Mutating a minibinder against a pentatricopeptide repeat protein

The starting design was a 78-residue helical minibinder that lay with its first and third helices against a pentatricopeptide repeat protein from rosids. All structures and outcomes were computed rather than measured, with each effect judged by comparing the scores of predicted interfaces.

Target sequence: MYGSCGLVHSAESVFNAVPAKGSLTWTAIIEAYGYNSLWQDAIKLFDEMISRKFTPNDFTFKVVLSICDQAGLTDDACRIFELMSKRYKVKISGEHYAIIIGLLNRSGRTTAAQRFIDMNNLSS

Starting design: QKKKAEEKYLDLLIAVAIVFPLKSPAKGESKKEAKERIKERKEALKQFKKDFPKNKKIQKVIDLILKLFDEFEKILNQ

A model of the two together, with the target as the first chain:
């Protein structure tokens, strides 16, 4: 782990040098930042990816939601889930729902968590 | 088009190269096995670089990836 700070810098140098960045390269650098606990910077990179009109894929959303989950970034997770479901119409999995519900509950927003469960028919 | 397919292949190659050190050693893999895999990837990258003799931007990216792998090898040697 402790050698990872140098690796992030080198990965960033590779990323910056790519002449025609694609969605996979963007996702890779976001994942590298998340692996090194640079969570808020990883979310900023995701937002930049979108602002530059690159399309996140299903794996991209798994990466950023996992980062939000680890970092306790509840508002970012909810925003990203809405982007995933409404703007990009990505197929939503149980893992995605579990992350949102868990973050809402851990942040003390249990009424919102129940409303989210009800809206998405996740009750058994 | 042919250029769009090449760009997509390069996107994948670069993405894999960026995350490779983060996911090594793989599950059940020794440091020795990871070092051998790094050697194989470095040789493949050097050969791939020769496939783009006129594209200095791609060559620069490959050189930076090789440098990244060199730094990762230093970590594995601890």

On binder helix 1, D11 hydrogen-bonded to the target where a loop entered a helix, A15, I18, V19 and L22 covered nonpolar target side chains, and K23 paired with target E31. Binder helix 3 ran along the target from P19 to G3. Each mutant was made from, and compared with, the best binder so far, called the parent sequence.

Mutant 1. I18M replaced a helix 1 isoleucine that rested on target V14 and A28. The mutant was inferior by the score. Methionine also reached target F15 and I29, but the backbone of binder D11 lost its hydrogen bond to target T25. The longer side chain may have shifted the helix unfavorably.

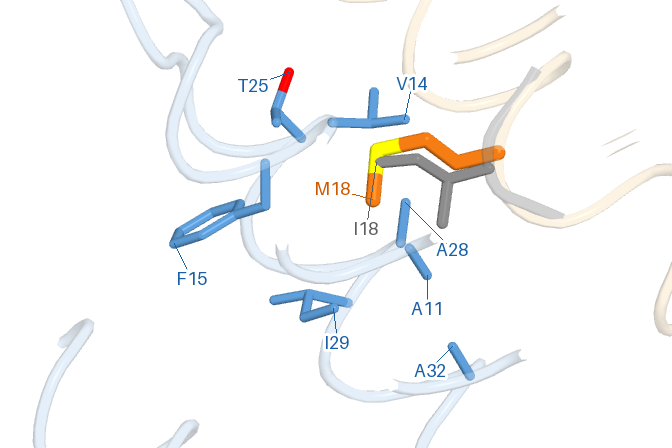
I18M, with the old side chain in gray, the new one in orange and target residues, including V14, F15, A28 and I29, in blue. Here and below, any dashes link polar atoms that lie close in one sampled model; only those that persist from model to model count as bonds in the text.

Mutant 2. K23N and E71Q put neutral amides in place of the helix 1 salt bridge to target E31 and the helix 3 glutamate that hydrogen-bonded to target S10. The pair came out far behind in the prediction, and the binder could not be placed reliably. Losing the salt bridge may have contributed, but the two effects could not be separated.

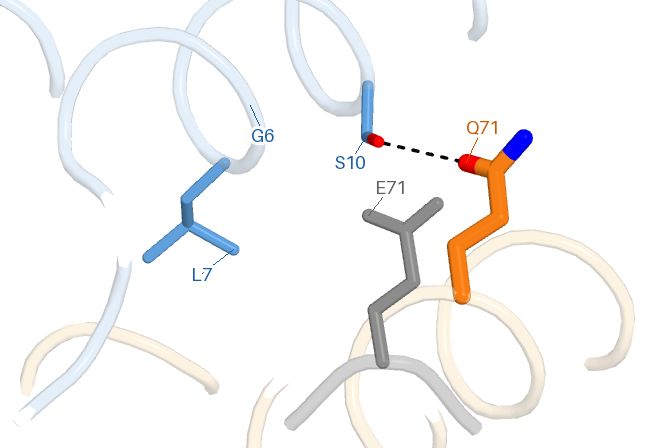
E71Q beside target G6, L7 and S10.

Mutant 3. L64F enlarged a helix 3 leucine that lay against target S13 and V14. It was predicted to impair binding severely. No dependable arrangement emerged, perhaps because the ring was too bulky to fit between the helices.

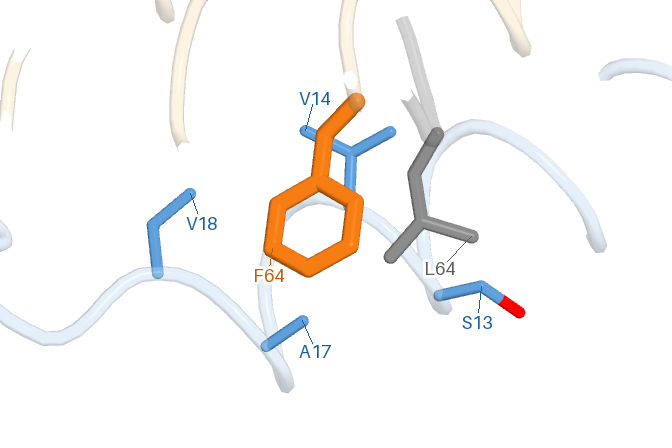
L64F with target S13, V14, A17 and V18.

Mutant 4. Near the end of helix 3, I75F changed a residue touching target G3 and L7. This mutant underperformed in silico. The ring kept only target L7, and distant contacts with target V14, A17 and P19 were lost, suggesting that it had nudged the whole binder.

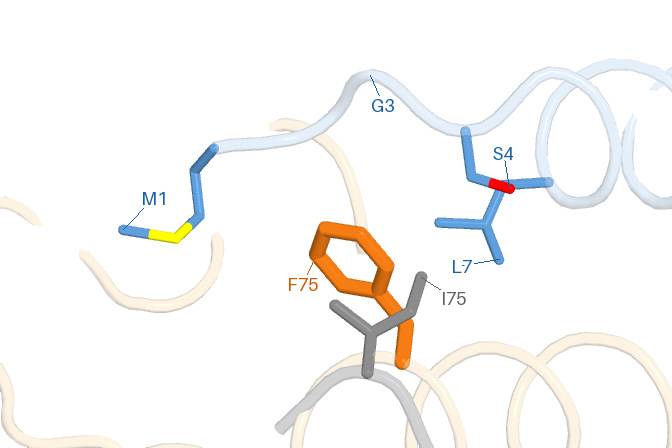
I75F near target G3, S4 and L7.

Mutant 5. K57E reversed the charge of a helix 3 residue leaning on target P19. The score was essentially unchanged, and the parent sequence was retained. Glutamate touched the same proline, so that contact probably depended little on charge.

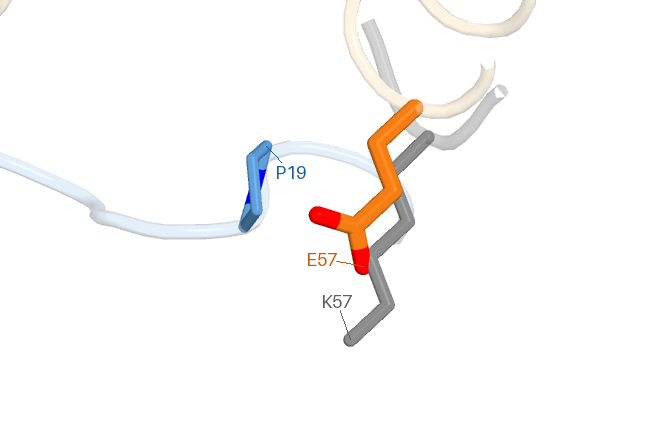
K57E next to target P19.

Mutant 6. D11N neutralized the helix 1 aspartate that hydrogen-bonded to the backbone of target G22, L24 and T25 and to the T25 side chain. It came out behind in the prediction, with an uncertain placement. Backbone NH groups exposed at the start of a helix suit a carboxylate, and an amide probably served them less well.

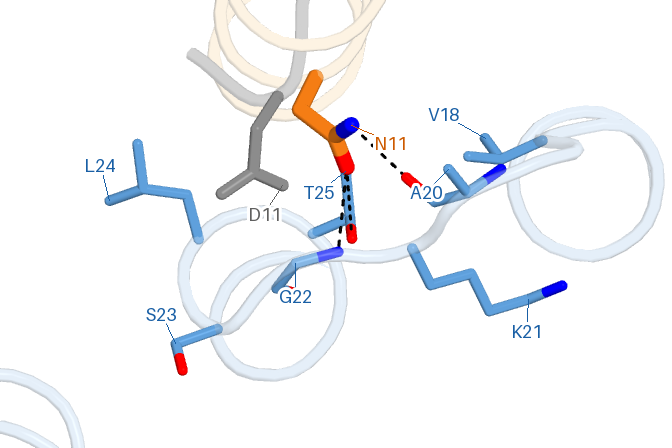
D11N with target G22, S23, L24 and T25.

Mutant 7. Q47K added a positive charge on helix 2, at a position with no persistent target contact. It proved superior by the score and entered the parent sequence. Lysine made no lasting contact either, so the contacts did not explain the gain.

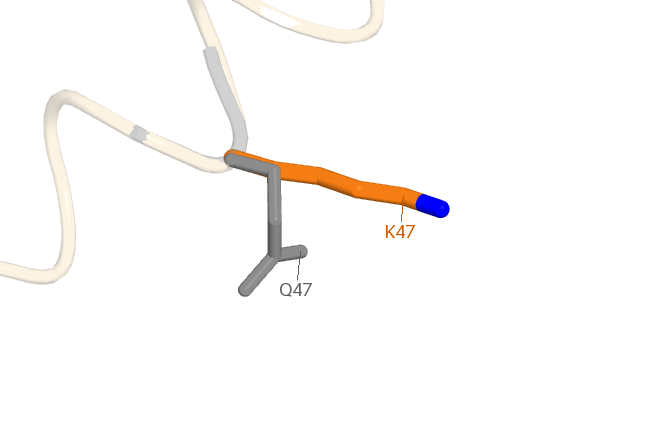
Q47K, with no target residue near enough to be drawn.

Mutant 8. L64Y and F72L altered the helix 3 residues lying on target S13 and V14 and on target L7, respectively. Together they underperformed badly in silico, leaving the binder without a well-defined position. Crowding by a ring at position 64 was again plausible, although reduced coverage of target L7 could also have mattered.

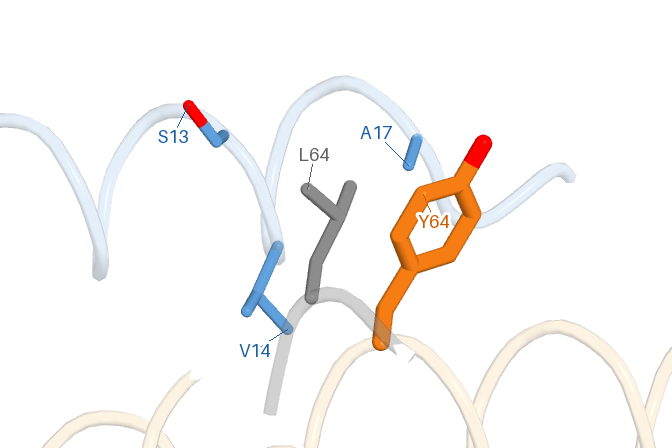
L64Y beside target S13, V14 and A17.

Mutant 9. D11N, at the aspartate bonded to target G22, L24 and T25, was combined with I58V, which shortened a helix 3 residue touching target P19. The result was far inferior by the score, and the modelled complex was unreliable. The setback was larger than for D11N alone, hinting at a cost from valine, though the parent sequence differed.

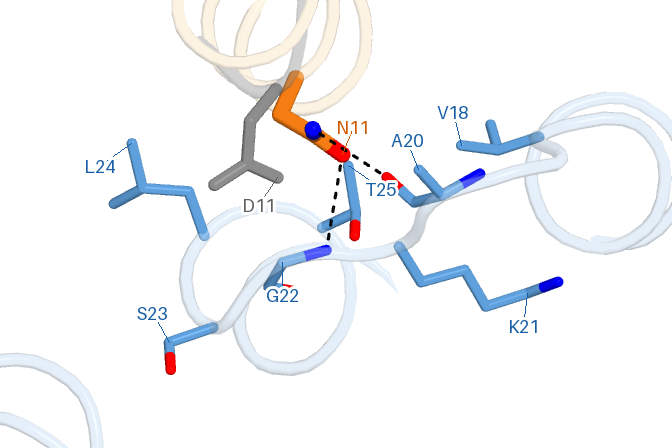
D11N among target residues including G22, L24 and T25.

Mutant 10. E71L made a helix 3 position nonpolar where glutamate, in this parent sequence, only grazed target G6, L7 and S10. The mutation was predicted to impair binding greatly. No trustworthy placement was found, and such light contacts did not account for so large an effect.

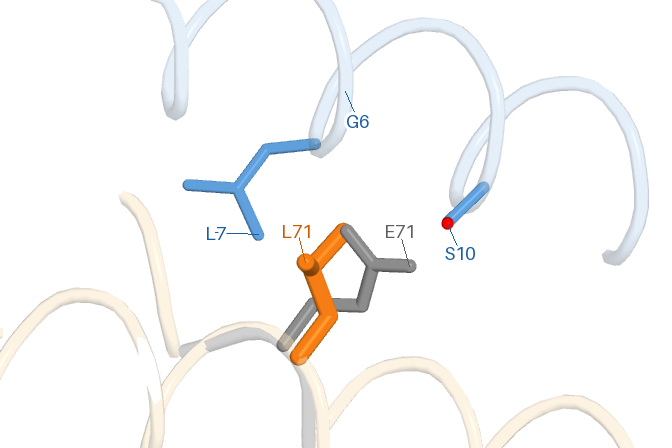
E71L with target G6, L7 and S10.

Mutant 11. L68A trimmed the helix 3 leucine seated on target L7 and S10, while E71D shortened the glutamate at the edge of that patch. The mutant came out far behind in the prediction and had no clear docking position. Alanine may have left a gap in the packing, but its effect was not isolated.

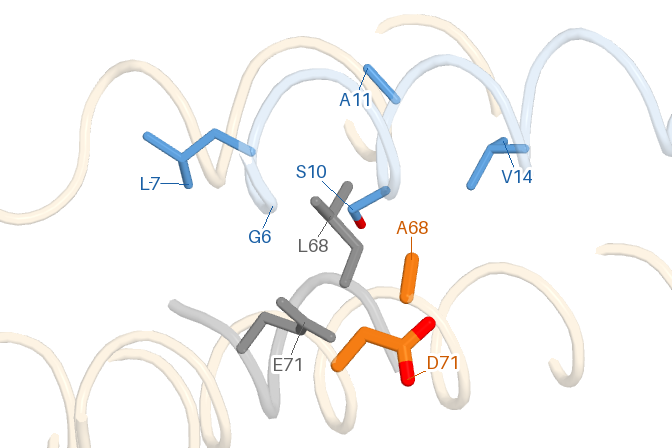
L68A and E71D near target L7, S10, A11 and V14.

Mutant 12. D11N and K23E changed the helix 1 residues that bonded to target G22, L24 and T25 and paired with target E31. In silico, the combination underperformed by a wide margin. Its geometry was uncertain, but weaker hydrogen bonding and repulsion from target E31 were both plausible causes.

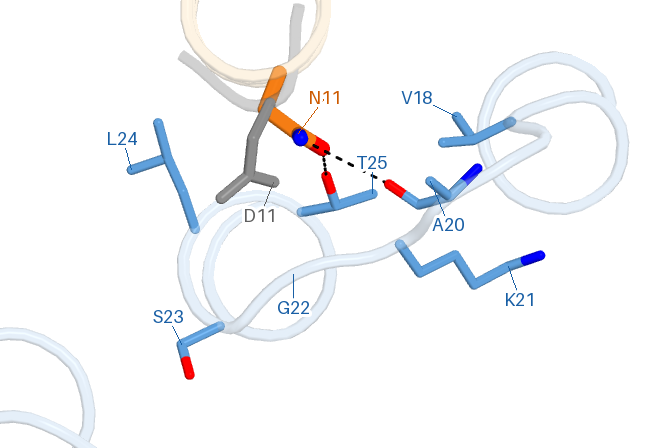
D11N alongside the target segment from A20 to T25.

Mutant 13. L68E introduced a charge where the helix 3 leucine met target L7 and S10. By the score it was greatly inferior, and no convincing complex was predicted. The site probably needed nonpolar bulk, since burying a carboxylate without a partner is costly.

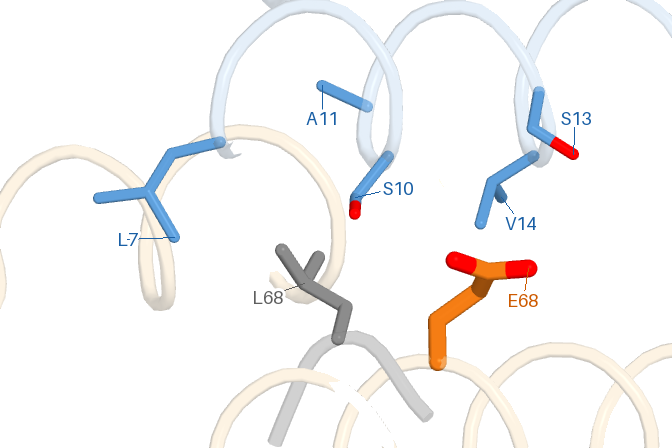
L68E with target L7, S10, S13 and V14.

Mutant 14. R37E reversed a charge on helix 2, where arginine had no regular contact with the target. It came out ahead in the prediction and joined Q47K in the parent sequence. Glutamate likewise stayed off the interface, while binder I18 gained target I29 and binder L22 exchanged target Y35 for L7. The benefit was presumably indirect.

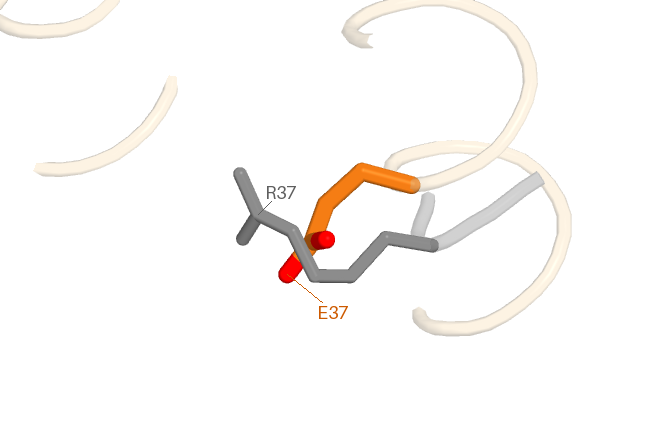
R37E, with no target residue within drawing range.

Mutant 15. D11H put an imidazole ring in place of the aspartate bonded to target G22, L24 and T25. It was predicted to impair binding sharply. Histidine gave up that network, instead hydrogen-bonding to the backbone of target A20 and touching target K21. These contacts apparently could not replace those of a compact carboxylate.

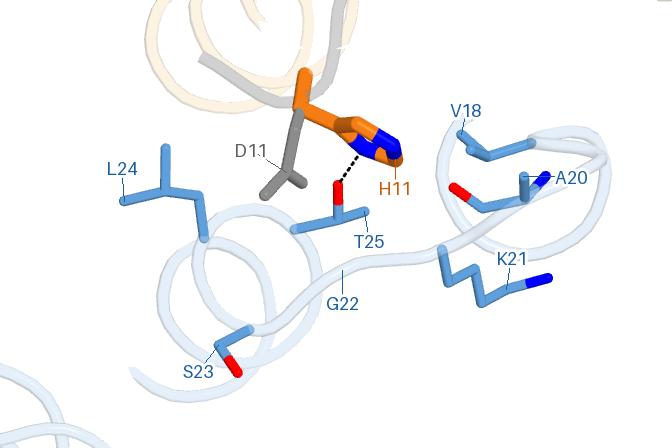
D11H near target A20, K21, G22, L24 and T25.

Mutant 16. On helix 3, I65M changed a residue touching target V14, and E71L replaced the glutamate, which now hydrogen-bonded to target S10. The pair finished about level in the prediction and was not carried forward. Methionine kept target V14, leucine lay on target G6 and L7, and helix 1 gained packing but lost the backbone hydrogen bond from binder D11 to target T25. The contrast with mutant 10 suggested that tolerance of E71L depended on context, through I65M, R37E or both.

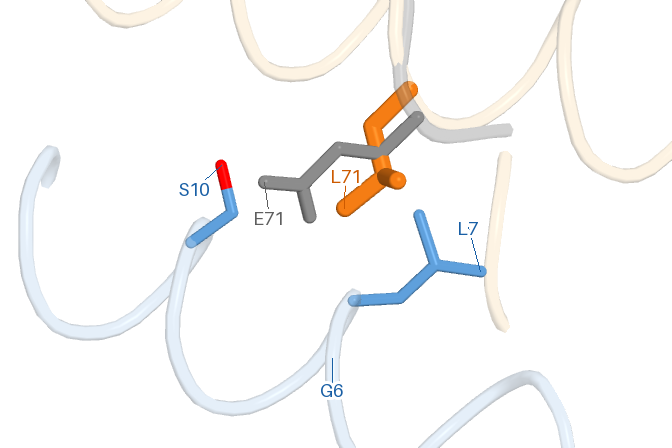
E71L beside target G6, L7 and S10.

Mutant 17. L22H placed a polar ring where the helix 1 leucine touched target L7, V8 and A32. It made little difference to the score, so leucine stayed. Histidine kept those contacts, added target Y35 and hydrogen-bonded to the backbone of target V8. The cost of removing water from the ring may have offset these gains.

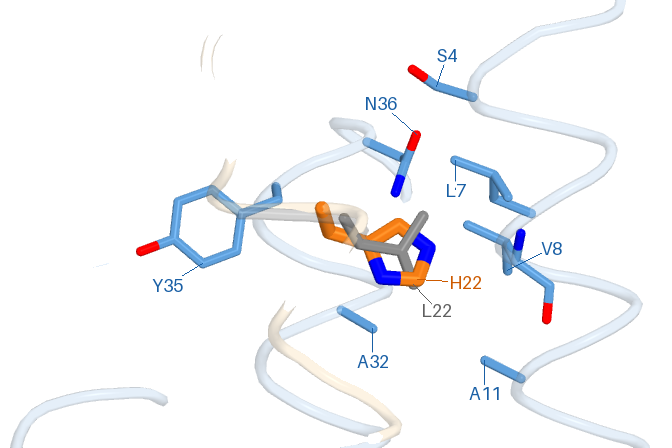
L22H among target L7, V8, A32 and Y35.

Mutant 18. D11F replaced the aspartate bonded to target G22, L24 and T25, and S24I changed a binder loop residue with no consistent target contact. The mutant fell far behind in the prediction and could not be docked with confidence. A phenyl ring cannot reproduce the aspartate's hydrogen bonds, which was a likely cause, although S24I was not tested alone.

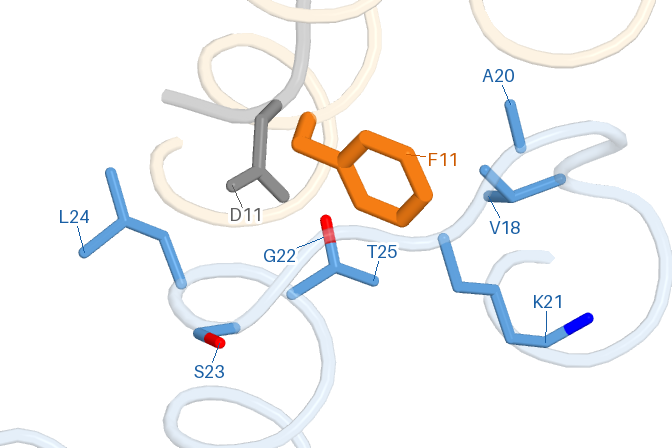
D11F, laid onto the earlier design's pose, with target G22, L24 and T25.

Mutant 19. On helix 1, I14V shortened a residue touching target V18, and A15Y enlarged its neighbor on target L24. The pair outperformed the parent sequence in silico and was kept. Valine touched target V14, V18 and T25, while tyrosine lay against target L24, A28 and F59 and hydrogen-bonded to target E31. The broader packing probably outweighed losses elsewhere, including the backbone hydrogen bond from binder D11 to target T25, but neither mutation could be credited alone.

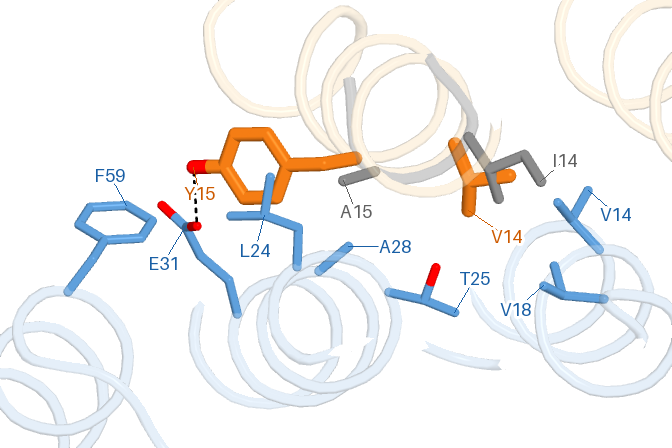
I14V and A15Y with target V14, V18, L24, T25, A28, E31 and F59.

The best design overall carried I14V, A15Y, R37E and Q47K. It was far superior to the starting design by the score, and its interface was predicted with confidence.

Final design: QKKKAEEKYLDLLVYVAIVFPLKSPAKGESKKEAKEEIKERKEALKKFKKDFPKNKKIQKVIDLILKLFDEFEKILNQ

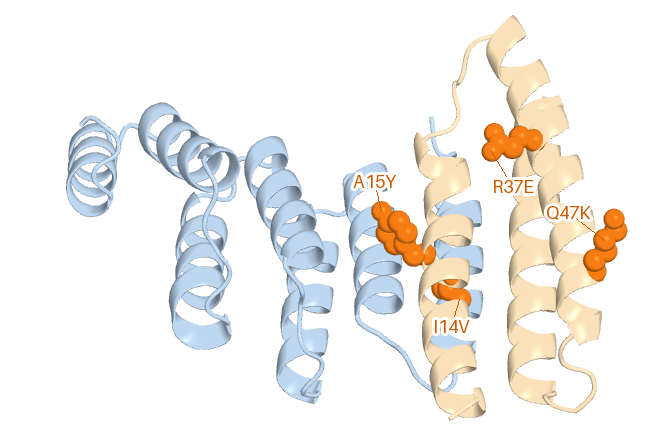
The whole final complex, with the target in pale blue, the binder in pale orange and the side chains that differ from the start as orange spheres.

Against this target, the predictions favored a largely nonpolar face held by a few polar anchors. The clearest anchor was aspartate at binder position 11, facing target G22, L24 and T25, as every mutant that replaced it fell behind. Elsewhere on helix 1, they favored valine at 14 together with a tyrosine at 15 that reached target E31 and F59, and isoleucine over methionine at 18. Lysine at 23 kept a salt bridge to target E31, though it was changed only in double mutants. On helix 3, they favored leucines at 64 and 68 and isoleucine at 75, along the target helix bearing L7, S10 and V14.

The changes to avoid, by the same predictions, were aromatic rings at binder positions 64 and 75, a negative charge at 68 and probably a small residue there too. Glutamate was the safest choice at 71, whereas 22 accepted histidine and 57 accepted either charge. Away from the interface, the predictions favored glutamate at 37 and lysine at 47, although neither made steady contact with the target.